# An antibody Fv against a HicA family toxin

The starting design is an antibody Fv whose VH loops lie across the helices of a bacterial HicA family toxin, from a type II toxin-antitoxin system. Everything said here about structure and binding comes from computational prediction, not measurement.

Target: MPKNIRELITVLEKAGFSNRGGKDSHRNFLHPSEAKVTISGKPGSDALKYQEKEVQSKIEEVKK

Starting design: VH: QVQLKESGPGLVQPSQTLSLTCTVSGFSLADYEVNWVRQATGRGLEWMGGVALFDVTLYNSALKSRLTITRDTSKSQVFLKMHSLQSEDTATYYCARVGYDSDGVRYGMDAWGQGTTVTVSS VL: DIQMTQSPASLSASLGETVTIECRASEDIRNKLAWYQQKPGKSPQLLIYNADNLETGVPSRFSGSGSGTQYSLKINSLQSEDVASYFCQHDGPVKTTFGGGTKLELK

A model of the two together, with the target as the first chain:
Amino acid sequence: MPKNIRELITVLEKAGFSNRGGKDSHRNFLHPSEAKVTISGKPGSDALKYQEKEVQSKIEEVKK
Amino acid sequence: QVQLKESGPGLVQPSQTLSLTCTVSGFSLADYEVNWVRQATGRGLEWMGGVALFDVTLYNSALKSRLTITRDTSKSQVFLKMHSLQSEDTATYYCARVGYDSDGVRYGMDAWGQGTTVTVSS
Amino acid sequence: DIQMTQSPASLSASLGETVTIECRASEDIRNKLAWYQQKPGKSPQLLIYNADNLETGVPSRFSGSGSGTQYSLKINSLQSEDVASYFCQHDGPVKTTFGGGTKLELK
Repeated sequence: MPKNIRELITVLEKAGFSNRGGKDSHRNFLHPSEAKVTISGKPGSDALKYQEKEVQSKIEEVKK
Repeated sequence: QVQLKESGPGLVQPSQTLSLTCTVSGFSLADYEVNWVRQATGRGLEWMGGVALFDVTLYNSALKSRLTITRDTSKSQVFLKMHSLQSEDTATYYCARVGYDSDGVRYGMDAWGQGTTVTVSS
Repeated sequence: DIQMTQSPASLSASLGETVTIECRASEDIRNKLAWYQQKPGKSPQLLIYNADNLETGVPSRFSGSGSGTQYSLKINSLQSEDVASYFCQHDGPVKTTFGGGTKLELK
């Protein structure tokens, strides 16, 4: 079941990432550990699988 | 049917560690955030913490130093461990699911367990 | 952390009356507010989410309103089954906070 872009934004915020802004619906998230991830798309839209995997990977990176 | 059920010891001694299990059915833990909320007798609700997507955990600042929340999605279980119990920790402990609409907007905690009462006494 | 102040702490009203419960946040919470009902001896149940949306199955005599730091739960035409404690909750993306609760009783 695909996640929504909003859900990915929410979980990044919960994991300590901050939205630094961006162009053209892009959101540049930064963590204090310097991990970065960019998420684009409308909040109510389904995320693409690569977006889900990238968010999951970055969250695992900062848990360490 | 969405269901959550808390289980664990009803009576514990001060300074011991509380271990509770929330067993869920009717939904996948991989898709939903589950929170722990407690309520002392005749008191209000206190959010303790929760586990969200990708095992991201968040805690109430007042409890963070002694509280750990984990989950096993394959067993449909969420766990709470809280160290250094004191009499103030006597409460009913609930687990609750956070609901979402099709646009990913949160409904709040739309399903709750029946609660389990924990008494901390010497 | 955001503080949620709920008033009144207790309320007595007669059948058929309209009652209002208030909830104030220490800062703008952008309508991320839920209301819960807890009947005696039962678990809490969601009534309203995002300030003014009724949860499925909640009677239309319940309504939510407000914005910014000030929010209200209104019960029109009070019924006996409405005897309960009511809690507001800031349902933030990172953390959440409950109000202190309002115990509603019949006169």

Numbering is sequential along each chain. Binder residues carry the label VH or VL; the others belong to the target.

In CDR-H2, VH Phe54 rests on Leu8, Val11, Val55, Gln56 and Ile59. In CDR-H1, VH Asp31 pairs with Lys3 and VH Glu33 with Lys14. CDR-H3 reaches Asn4 and Arg6, while CDR-L3 meets Glu13 and Lys14. Each mutant is made from, and compared with, the best design so far, the incumbent.

## CDR-H2 and the tip of CDR-H3

Problem: VH Ser102 makes a backbone hydrogen bond with Asn4. Would S102D be a step backward?

Solution: No, the prediction is more like standing still, so the incumbent stays. The aspartate only grazes Asn4 and Gly44, suggesting that the lost bond matters little.

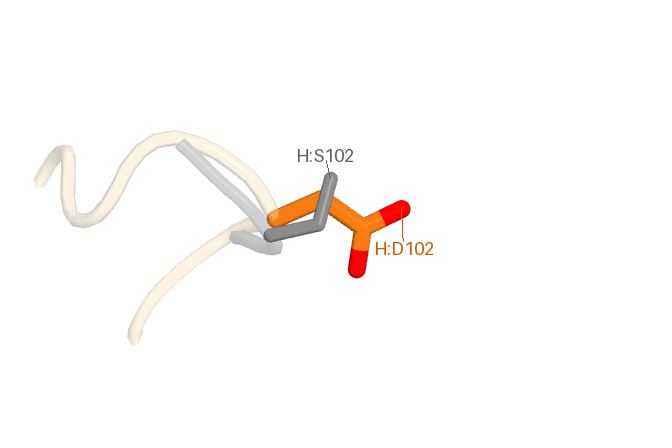
VH S102D, with the old side chain gray and the new one orange; target residues, blue in these close-ups, are too distant to appear here. Here and below, any dashes link polar atoms that lie close in one sampled model; the description keeps to bonds found in a majority of the models.

Problem: VH Asp55 has a backbone hydrogen bond with Lys63. Will the target be bound less tightly after D55Y?

Solution: Yes, less tightly, the prediction says. The mutant has no reliable pose, so its contacts cannot be read. Losing a negative charge near the lysine may be the cost.

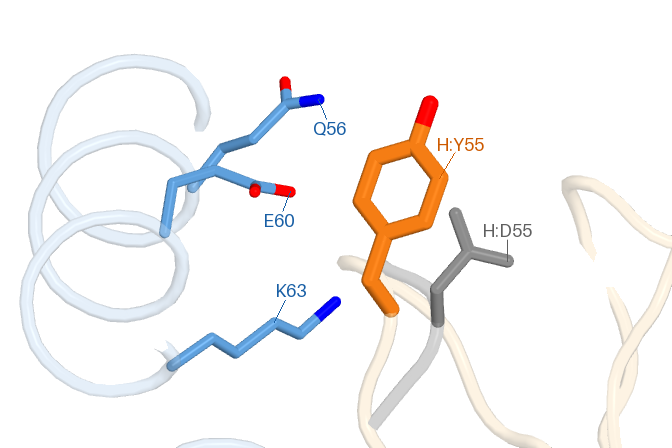
VH D55Y, overlaid on the earlier pose, with Gln56, Glu60 and Lys63.

Problem: VH Asp103 shares a backbone hydrogen bond with Arg6. Does the D103A mutant outperform the incumbent at binding?

Solution: No, it is predicted to underperform, and its placement is uncertain. At this stage, the aspartate may help hold the loop near Arg6.

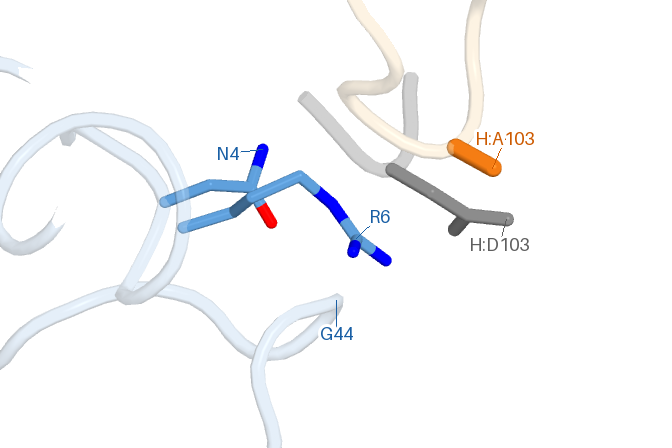
VH D103A, overlaid on the earlier pose, with Asn4, Arg6 and Gly44.

Problem: VH Val56 nestles against Val11, Lys14, Ala15 and Ile59. With V56S, would the complex be more or less stable?

Solution: Less stable, as modelled, with no dependable pose. A small, polar serine probably covers this largely hydrophobic patch poorly.

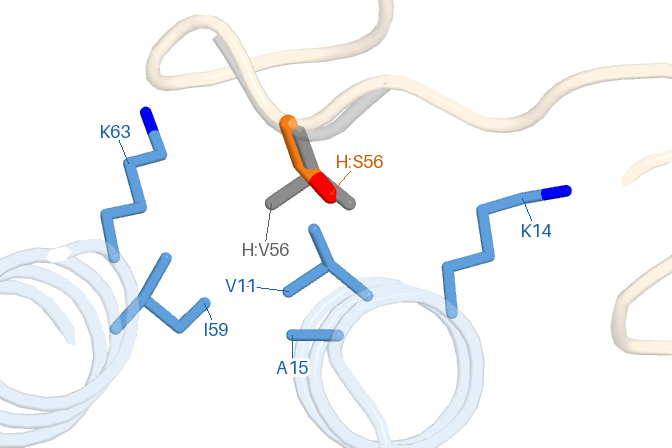
VH V56S, overlaid on the earlier pose, with Val11, Lys14, Ala15, Ile59 and Lys63.

Problem: VH Asp103 and VH Val105 contact Arg6, VL Gly92 skims Lys14, and VL Pro93 has a backbone hydrogen bond with that lysine. Would combining VH D103E and V105D with VL G92Q and P93N be a step backward?

Solution: Yes, predicted binding worsens. No trustworthy pose emerges, and the blame cannot be assigned among the four mutations. The starting design remains the incumbent.

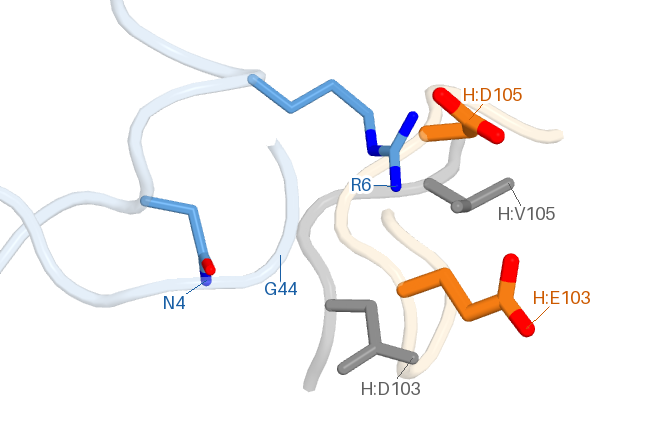
VH D103E and V105D, overlaid on the earlier pose, with Asn4, Arg6 and Gly44.

## CDR-H3 along the target helix

Problem: VH Arg106 lies close to Lys14, which is also positive. Will the target be bound less tightly after R106E?

Solution: No, far more tightly by prediction, and this mutant becomes the incumbent. The glutamate forms a salt bridge with Lys14, although VL Pro93 loses its hydrogen bond there. Turning repulsion into attraction likely explains the gain.

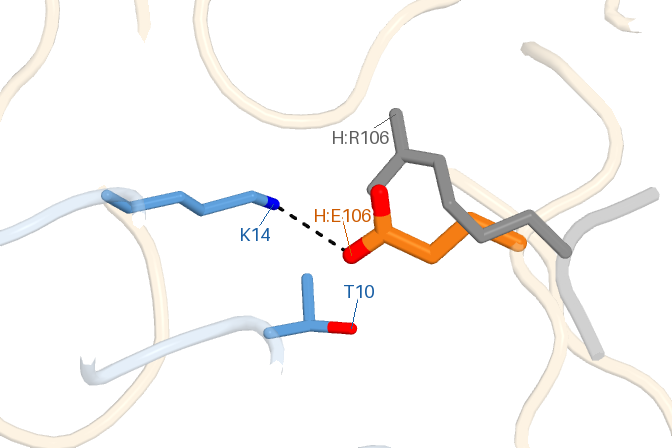
VH R106E with Thr10 and Lys14.

Problem: VH Glu106 now pairs with Lys14. Does the E106D mutant outperform the incumbent?

Solution: No, its computed binding is far worse. The aspartate makes no lasting target contact, and a new backbone hydrogen bond between VH Asp103 and Asn4 does not compensate. One methylene shorter, the acid apparently cannot reach the lysine.

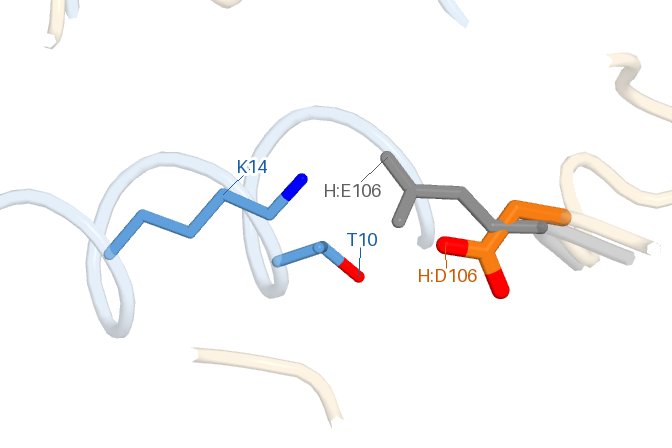
VH E106D with Thr10 and Lys14.

Problem: VH Gly104 brushes Asn4, Arg6 and Glu7. Would G104V make the complex more or less stable?

Solution: Less stable, in the prediction. The valine finds no consistent partner, and VH Asp103 loses its bond with Arg6. The loop may depend on glycine's small size or backbone freedom.

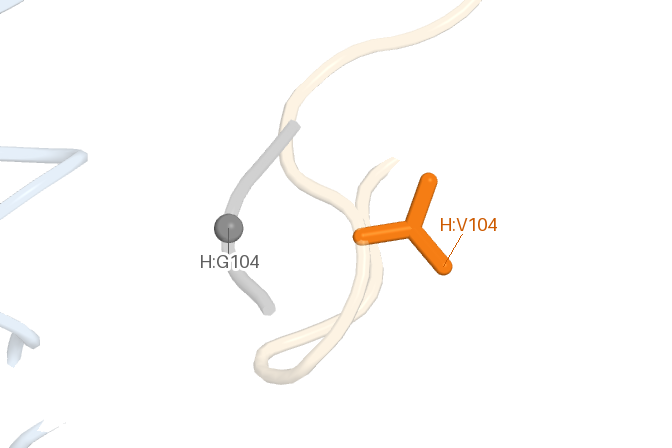
VH G104V, with the old binder overlaid on the new pose and no target residue near enough to draw.

## Beside Lys63 and Glu7

Problem: VH Asp55 still has its backbone hydrogen bond with Lys63. Would D55T be a step backward?

Solution: Yes, binding is expected to worsen. Threonine keeps the bond, so the contacts do not explain the decline. Both it and tyrosine remove a negative charge, which may matter near Lys63.

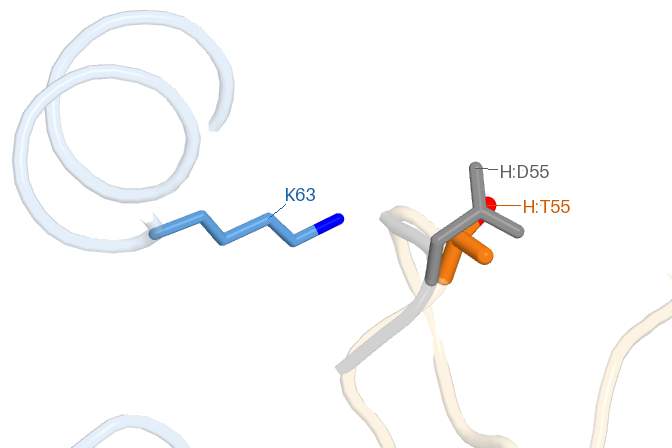
VH D55T with Lys63.

Problem: VH Tyr100 leans on Glu7. Will the target be bound less tightly after Y100K?

Solution: No, the modelled binding is tighter, and Y100K joins R106E in the incumbent. The lysine still lies against Glu7 and adds a salt bridge, while VH Asp103 gains a backbone hydrogen bond with Asn4. A long chain with a positive tip seems to offer both packing and charge pairing.

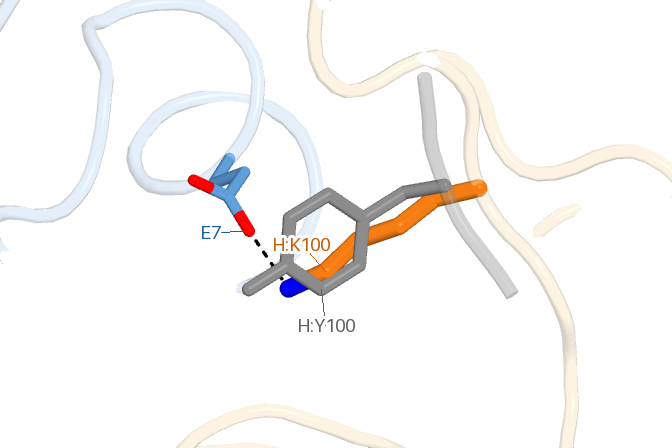
VH Y100K with Glu7.

## Across the VH and VL loops

Problem: VH Phe54 covers the patch around Val11 and has a backbone bond with Lys63, and VH Leu58 rests on Lys14. VH Gly104 skims Asn4, Arg6 and Glu7, as VL Pro93 does Thr10, Glu13 and Lys14. Does a mutant with VH F54Y, L58W and G104R plus VL P93R outperform the incumbent?

Solution: No, it is predicted to underperform. VH Tyr54 keeps the old contacts and adds a hydrogen bond to Glu52, and VH Trp58 stays on Lys14. VH Arg104 forms a salt bridge with Glu7, and VL Arg93 forms one with Glu13. However, VH Lys100 loses its packing on Glu7, and VH Asp103 its bond with Asn4. Competition for Glu7 is possible, but no mutation is isolated.

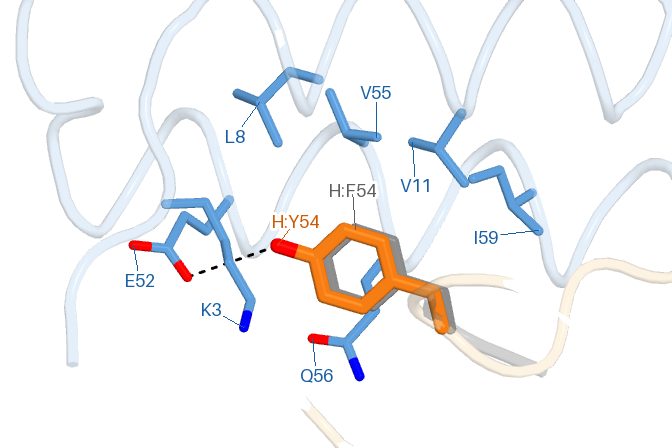
VH F54Y with Lys3, Leu8, Val11, Glu52, Val55, Gln56 and Ile59.

Problem: VH Glu33 pairs with Lys14, VH Leu53 lies on Lys3 and Val11, and VH Gly104 and VL Pro93 keep their glancing contacts. With VH E33I, L53V and G104R plus VL P93L, would the complex be more or less stable?

Solution: Far less stable, as computed. The pose shifts: VH Ile33 grazes Ser18, VH Val53 grazes Glu13, VH Arg104 pairs with Glu13, and VL Leu93 settles on Leu30 and Pro32. VH Phe54 loses its bond with Lys63, VH Val56 leaves Val11, and VH Lys100 no longer lies against Glu7. Removing an acid from Lys14 may contribute, though any of the four could be responsible.

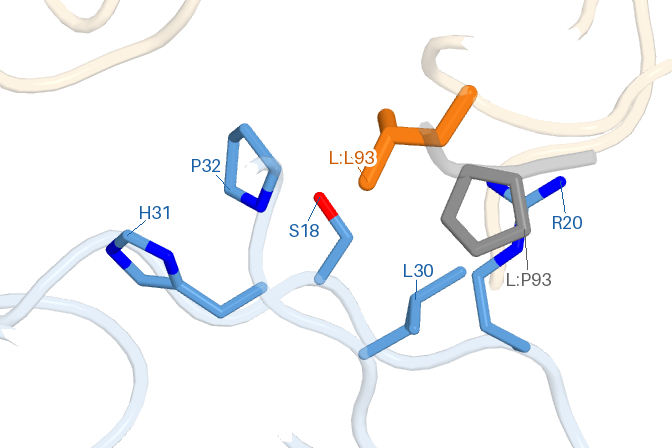
VL P93L, with the old binder overlaid on the new pose, beside target Ser18, Arg20, Leu30, His31 and Pro32.

Problem: VH Leu53 touches Lys3 and Val11, VH Val105 rests on Arg6, and VL Arg30 and VL Asp91 have no stable target contacts. Would VH L53I and V105D with VL R30N and D91L be a step backward?

Solution: No, a predicted step forward, and all four enter the incumbent. VH Ile53 keeps the same partners, the two VL positions still make no steady contact, and VH Asp105 adds a salt bridge to its packing on Arg6. That bridge is a plausible cause but an unproven one, since V105D also appeared in an earlier, poorer combination.

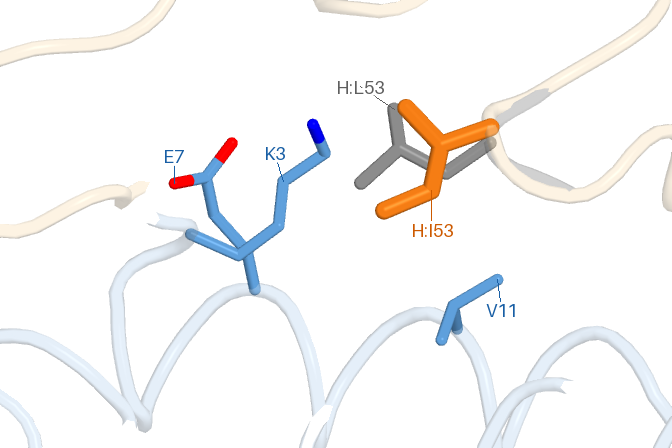
VH L53I with Lys3, Glu7 and Val11.

Problem: VL Thr96 has no persistent contact with the target. Will binding be less tight after T96S?

Solution: No, about equally tight by prediction, and the incumbent stays. Serine finds no partner either, so the missing methyl group probably matters little.

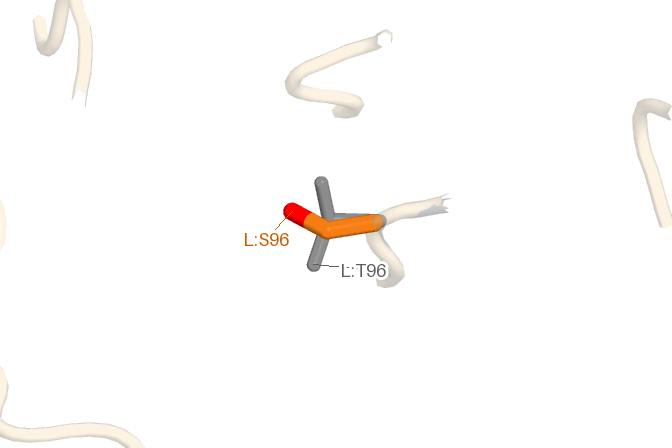
VL T96S, with no target residue near enough to draw.

Problem: VH Asp103 now only brushes Asn4, Arg6, Pro43 and Gly44. Does the D103M mutant outperform the incumbent?

Solution: No, they are predicted to perform alike, and the mutation is not kept. The methionine lies against Gly44. Alanine was costly here earlier, but the position may matter less now that VH Asp105 engages Arg6.

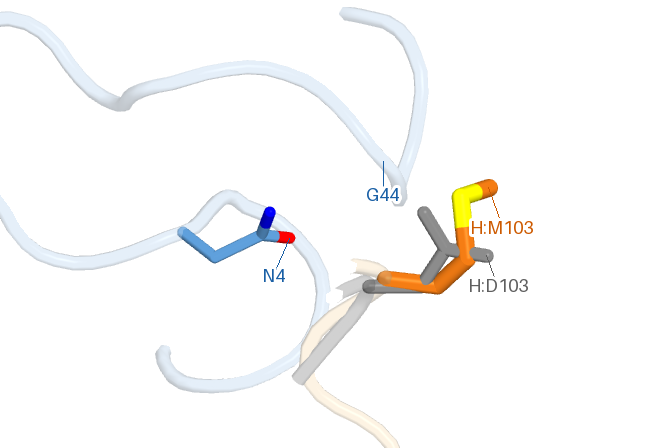
VH D103M with Asn4 and Gly44.

## The whole interface

The best design carries VH L53I, Y100K, V105D and R106E with VL R30N and D91L. It is predicted to bind far better than the start, with a confidently modelled interface.

Final design: VH: QVQLKESGPGLVQPSQTLSLTCTVSGFSLADYEVNWVRQATGRGLEWMGGVAIFDVTLYNSALKSRLTITRDTSKSQVFLKMHSLQSEDTATYYCARVGKDSDGDEYGMDAWGQGTTVTVSS VL: DIQMTQSPASLSASLGETVTIECRASEDINNKLAWYQQKPGKSPQLLIYNADNLETGVPSRFSGSGSGTQYSLKINSLQSEDVASYFCQHLGPVKTTFGGGTKLELK

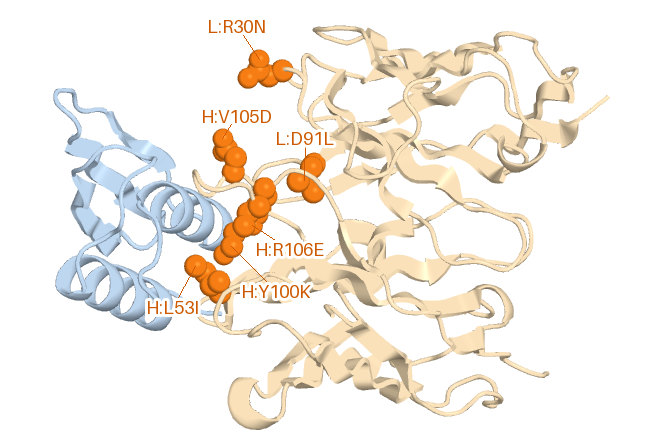
The final complex, with the target pale blue, the binder pale orange and side chains that differ from the start as orange spheres.

The predictions favor a hydrophobic CDR-H2 core, with VH Ile53, Phe54 and Val56 covering the surface around Val11 and VH Leu58 resting on Lys14. Around it they favor complementary charges: VH Asp31 for Lys3, VH Asp105 for Arg6, VH Lys100 for Glu7, and both VH Glu33 and VH Glu106 for Lys14. They also favor keeping VH Asp55 and VH Gly104.

They argue against a positive charge or a short acid at VH 106, a small polar residue at VH 56, and bulk at VH 104. New salt bridges appear to be of little help when they come at the expense of established contacts.